The target is a DNA-binding MarR family transcriptional regulator from Bacillales.

Target sequence: MIHYVSLFLKDFDLTTEQFAVLYRLREEEGINQKELAQRSAKDQPSMTRILDTLAKKGFIEKTLSEQDRRAYIITLSPKGREWIEQAIPVEARAVADILEGISPEKLVFLREILLEINENINRKTTD

Starting minibinder sequence: SLRTAIQTLSVVARILYAIAIVFNDKADKEGSEKYRREAEKSYEAFGEVKNNRDRVVKKLEAQ

Folding the sequences together gives this model.
Amino acid sequence: MIHYVSLFLKDFDLTTEQFAVLYRLREEEGINQKELAQRSAKDQPSMTRILDTLAKKGFIEKTLSEQDRRAYIITLSPKGREWIEQAIPVEARAVADILEGISPEKLVFLREILLEINENINRKTTD
Amino acid sequence: SLRTAIQTLSVVARILYAIAIVFNDKADKEGSEKYRREAEKSYEAFGEVKNNRDRVVKKLEAQ
């Protein structure tokens, strides 16, 4: 449930935006800030603000790129890595708890609807 | 917009992954191979959506 995630995040003084960024970094460490913003569907000023806060809280490390001196390479700190590994199961379970009462037949149908949405987006984003 | 597409695919993928968790829980509780297969199908759907999201991200990065 979203409530579980909010409570968990509150204990660590983190927002859902900050969780999403840490989650993305766990998937692909050492990317530059521009790529991270694009993969997180955020604009550059918003990503800069989020990363500055996470760095101040000790969750990430920023290193200036040798190839592009205006680009930062972003990695998880040990604190950040430990935190995100604990948070991922909590977030996934919260969503699953929301779905728990839905019958198996409806869950299958929901999966099919979601795949149709995926297909529609594929069509609209393909040249 | 491509940014909207990425955001939507992210939500779709998360729901599909949660569906896989629910079916795995049912399979564990009931010893059901049918629910195990539904969990696998849901995880495969998650992977398909994630791949499509990655494609759209690459398209946005090319702009």

Every structure and binding outcome here is a computer prediction, not a measurement.

Q: In the binder, Y35 rests against target P104, and R55 hydrogen-bonds to target N122 and T125. Is a candidate with Y35→L and R55→K likely to gain or lose affinity?

A: Likely neither; predicted affinity holds, and the starting design remains the incumbent. L35 only grazes P104 and K55 makes no lasting contact, which suggests the old interactions are dispensable.

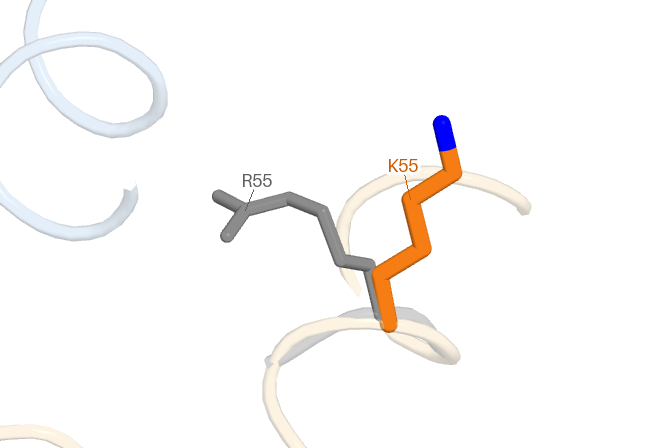
R55→K, with the old binder overlaid on the new pose, the old side chain gray and the new orange; target residues, otherwise blue, are too distant to appear. In every panel, a dashed line is a polar contact in that particular model; a bond that most other predictions lack is treated as absent in the text.

Q: Binder L9 lies against target N118 and I121. Does the L9→F candidate bind more tightly than the incumbent?

A: No, about as tightly in the model, so L9 stays. The ring meets the same partners. Binder E48 gains a hydrogen bond to N118 while binder N52 loses its bond to that residue's backbone, so the shifts may cancel.

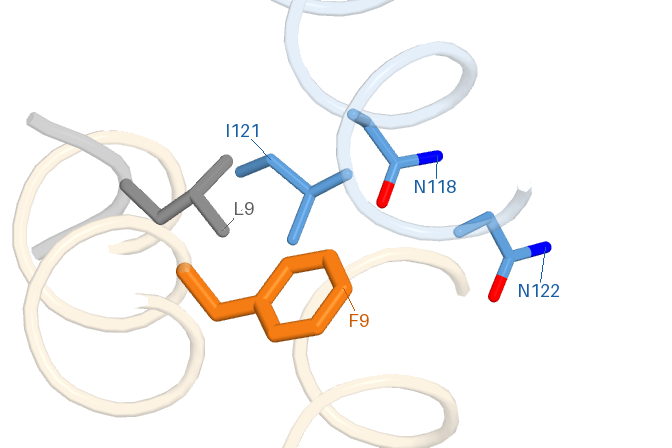
L9→F beside target N118, I121 and N122.

Q: Binder R3 touches target K42 and hydrogen-bonds to its backbone, while binder V57 leans on target R39. With R3→A and V57→L, does the candidate bind the target better or worse than the incumbent?

A: Neither; predicted binding is about equal, and the incumbent stands. A3 nearly leaves the interface, but L57 reaches target E28 as well as R39, and binder R53 pairs with target E27, perhaps compensating.

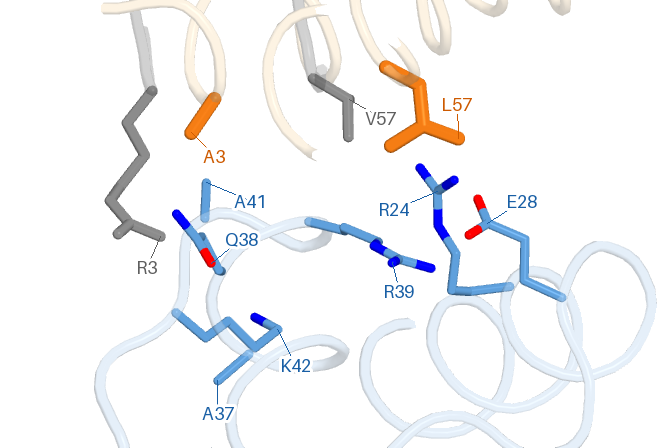
R3→A and V57→L among target E28, Q38, R39, A41 and K42.

Q: Binder L16 contacts target R111 and L114, and binder D25 forms a salt bridge with target R93. Are L16→V and D25→E likely to raise or lower affinity?

A: Raise it, by prediction, and both mutations carry forward. V16 keeps only L114, while E25 keeps the bridge but approaches the like-charged target E100. Neither change explains the gain, though new contacts from binder R3 to target D43 and binder R53 to target R24 may contribute.

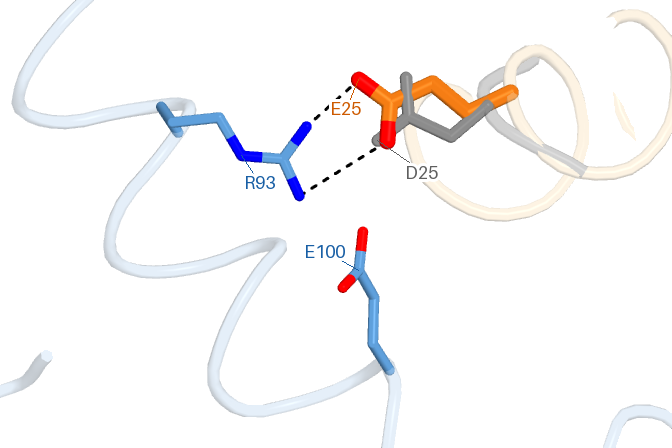
D25→E with target R93 and E100.

Q: Binder K50 merely brushes target E27. Does K50→E tighten binding relative to the incumbent?

A: Yes, predicted binding is tighter, and E50 joins the incumbent. It forms a salt bridge with target R24. Reversing the charge probably wins more from that arginine than it loses by sitting near the acidic E27.

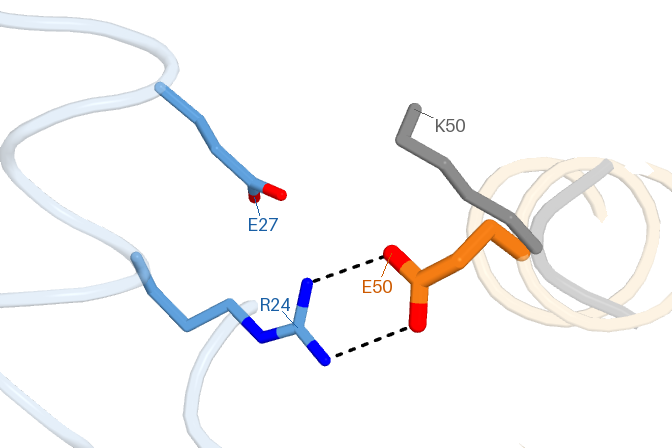
K50→E with target R24 and E27.

Q: Binder L9 still meets target N118 and I121, and binder V57 meets target R39. Is binding better or worse with L9→F and V57→I?

A: Far worse in the prediction, so neither is kept. F9 retains its partners, but I57 has no stable contact, and binder R3 and I6 stop packing against target A41. Since L9→F was neutral earlier, suspicion falls on isoleucine's shape or on the combination, although the incumbent has also changed.

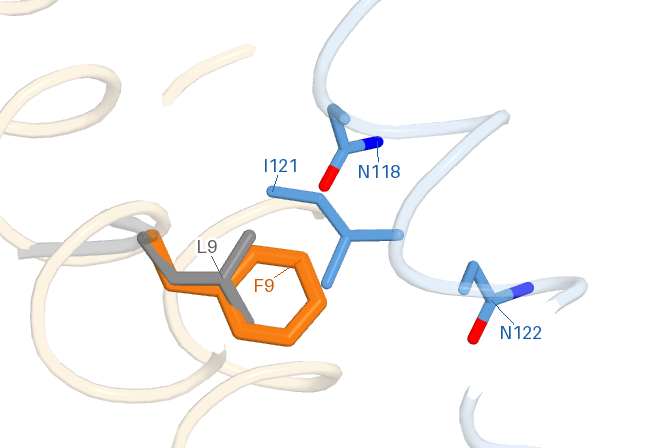
L9→F near target N118, I121 and N122, with the old binder overlaid on the new pose.

Q: Binder A5 grazes target I121 and T125, and binder V49 sits against target N118. Should A5→L with V49→T gain or lose affinity?

A: The candidate is expected to lose a great deal and is dropped. L5 settles on I121 and T49 still meets N118, but binder L2 and K59 lose interactions with T125. The larger leucine may displace this end of the target, or threonine may be too polar for its place.

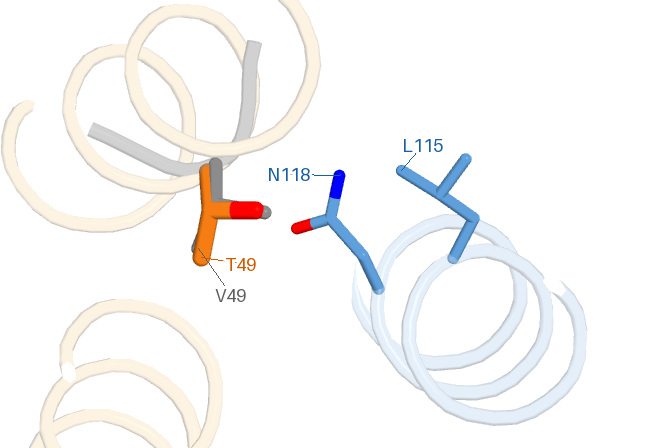
V49→T beside target L115 and N118.

Q: Binder L9 and V49 both touch target N118, and L9 also touches target I121. Does a candidate with L9→M and V49→Y bind more tightly?

A: No, less tightly as modelled, and the incumbent stays. M9 keeps only I121, while Y49 contacts target L114 and N118 and hydrogen-bonds to their backbones. Binder T8 loses I121 and binder I15 loses L114, so the new bonds may come at the cost of neighbouring packing.

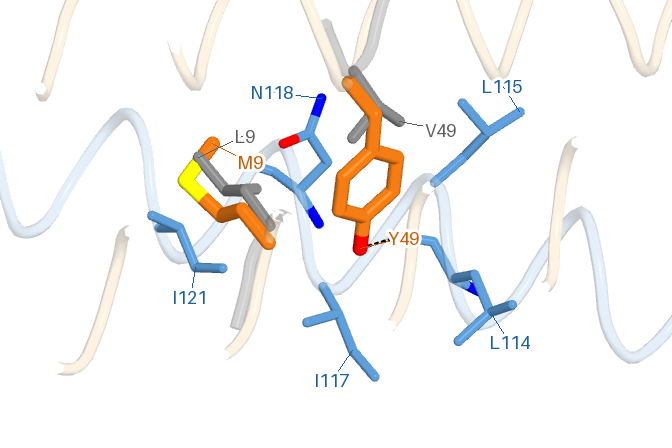
V49→Y and L9→M among target L114, L115, I117, N118 and I121.

Q: Binder V16 rests on target L114. Does reverting it, V16→L, leave the candidate holding the target better or worse than the incumbent does?

A: Neither; computed binding looks about equal, and V16 remains. Leucine regains target R111 and keeps L114. Either aliphatic side chain seems adequate, so valine alone is unlikely to explain the earlier gain.

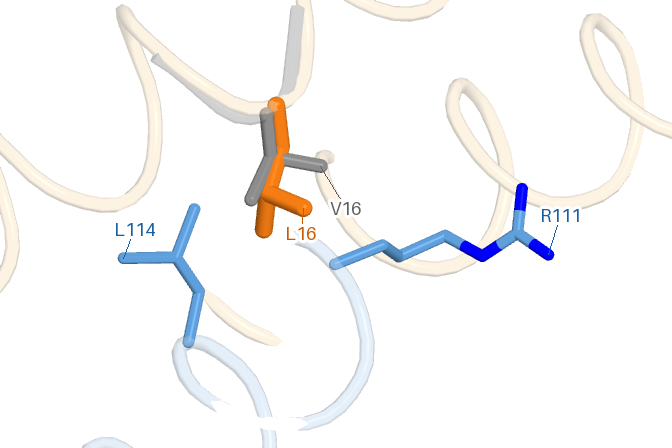
V16→L with target R111 and L114.

Q: Binder E50 pairs with target R24, and binder E61 lies against target Q38. Are E50→M and E61→K likely to add or cost affinity?

A: They are predicted to cost affinity and are discarded. Neither new side chain holds a steady contact, and binder R3 and I6 lose their packing on target A41. Removing the R24 salt bridge is a plausible cause, though K61 may share the blame.

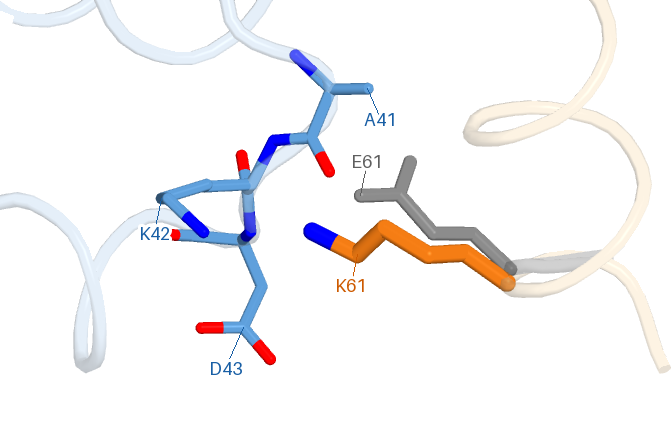
E61→K with target A41, K42 and D43, the old binder overlaid on the new pose.

Q: Binder N52 hydrogen-bonds to the side chain and backbone of target N118 and touches target N122. Does the N52→S candidate bind more tightly than the incumbent?

A: No, about as tightly by prediction, so N52 stays. Serine hydrogen-bonds to N118 and N122, suggesting that a smaller polar group can do the same job.

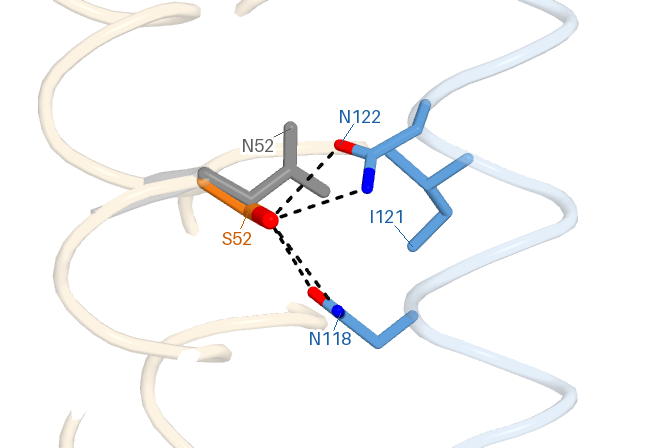
N52→S beside target N118, I121 and N122.

Q: Binder K26 leans on target P104, while binder E48 hardly reaches target L115 and N118. With K26→L and E48→I, is the candidate a better or a worse binder than the incumbent?

A: Neither; modelled binding is similar, and the incumbent holds. L26 only skims P104, as I48 does N118. Added hydrophobicity probably offers little where so little surface meets the target.

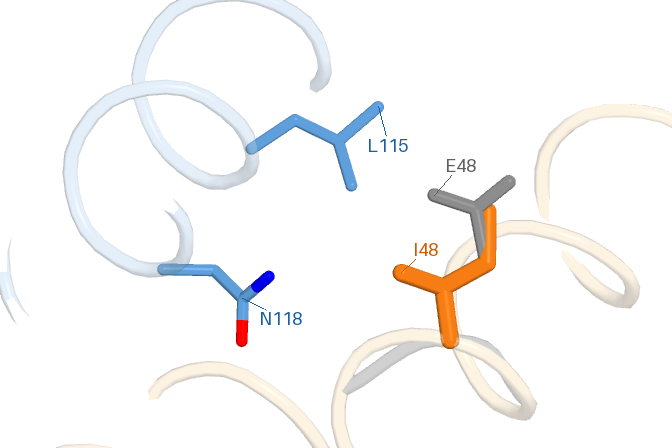
E48→I near target L115 and N118.

Q: Binder E38 holds target R111 through a salt bridge and a hydrogen bond from its own backbone. Is E38→A likely to gain or lose affinity?

A: Likely neither; expected affinity holds, and E38 is retained. Alanine gives up the bridge but keeps the backbone bond. Binder K41 also loses contact with R111, so relief of their repulsion may offset the loss.

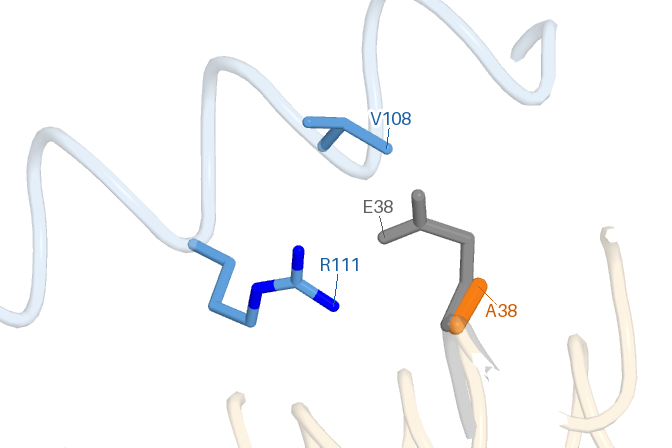
E38→A with target V108 and R111.

Q: Binder I6 sits on target A41, and binder E50 bridges to target R24. Do I6→F and E50→K tighten binding?

A: No, predicted binding is much weaker, and both are rejected. F6 lies against target R39 and S40, K50 finds no lasting partner, and binder Q7 loses its hydrogen bond to the A41 backbone. Undoing the favorable charge at 50 probably hurts, and the bulky ring may add to the damage.

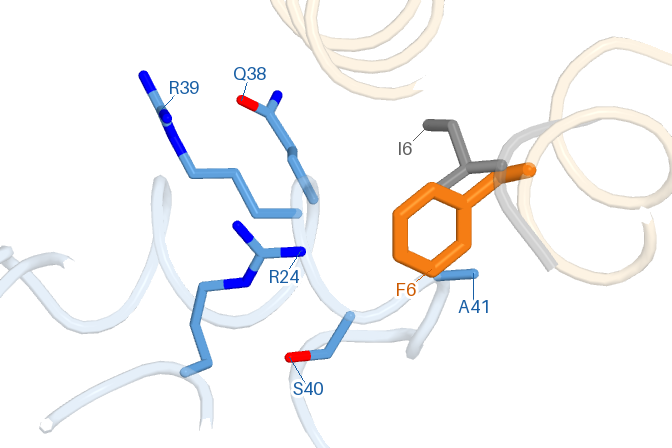
I6→F among target R24, Q38, R39, S40 and A41.

Q: Binder E25 pairs with target R93, and binder E61 touches target Q38. Is binding better or worse after E25→D and E61→R?

A: Better, as computed, and both enter the incumbent. D25 keeps the R93 bridge, close to target E100. R61 retains Q38, forms a salt bridge with target E28 and hydrogen-bonds to the backbone of target E35, despite the positive target R39 nearby. Arginine's reach and hydrogen-bond donors could explain the gain, but neither mutation is tested alone.

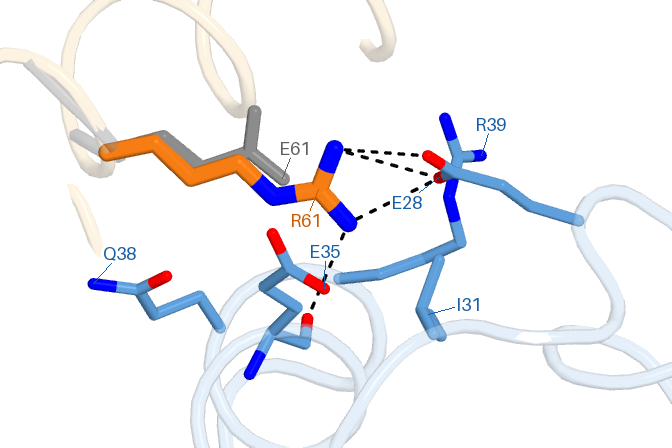
E61→R among target E28, I31, E35, Q38 and R39.

Q: Binder L2 contacts target T125, and binder V49 contacts target N118. Should affinity rise or fall with L2→Y and V49→M?

A: It is predicted to fall sharply, so the incumbent stands. Y2 keeps T125 and M49 spreads across target L114, L115 and N118, yet binder R61 loses its hydrogen bond to target E35 and its contact with target Q38. Extra bulk may shift the binder enough to disturb distant interactions.

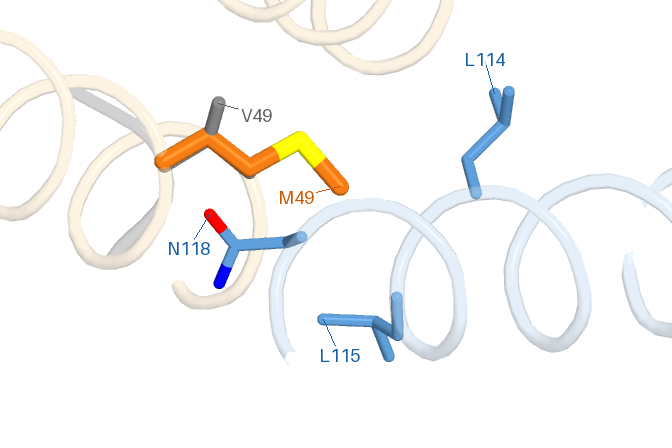
V49→M beside target L114, L115 and N118.

The best design overall differs from the start by L16→V, K50→E and E61→R, with position 25 back at aspartate. It is predicted to bind far better than the start, through a confidently modelled interface.

Final sequence: SLRTAIQTLSVVARIVYAIAIVFNDKADKEGSEKYRREAEKSYEAFGEVENNRDRVVKKLRAQ

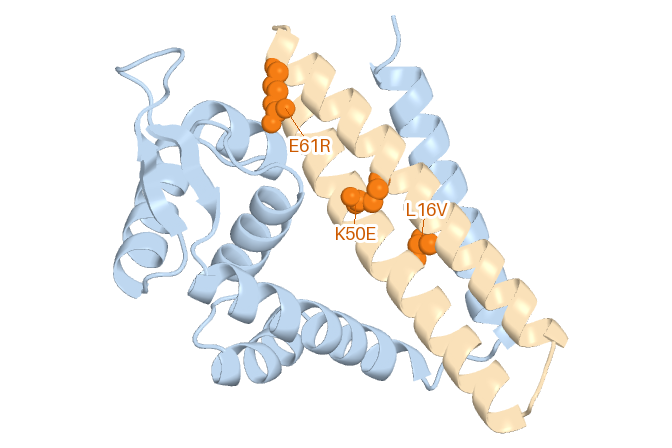
The final complex, with the target pale blue, the binder pale orange and side chains that differ from the start as orange spheres.

The predictions favor a binder whose first helix presents a hydrophobic face: L9, V12, I15, V16, A18, I19, V22 and F23 cover target A96, L107, L114, I121 and their neighbours. Most of these positions are never varied, so their importance is inferred from the structure. Beside them, binder R14 and D25 pair with target E91 and R93.

On the second helix, the clearest preference is for glutamate at 50, facing target R24. Arginine at 61, reaching target E28 and E35, is also favored, with less direct support. Binder position 16 accepts valine or leucine, 52 accepts asparagine or serine, and 26, 35, 38, 48 and 55 tolerate the substitutions tried.

The predictions argue against giving up E50 or adding bulk just to make more contact. Every candidate that enlarges binder position 2, 5 or 6, replaces V49, or puts isoleucine at 57 fares worse, although each carries another mutation that may be responsible.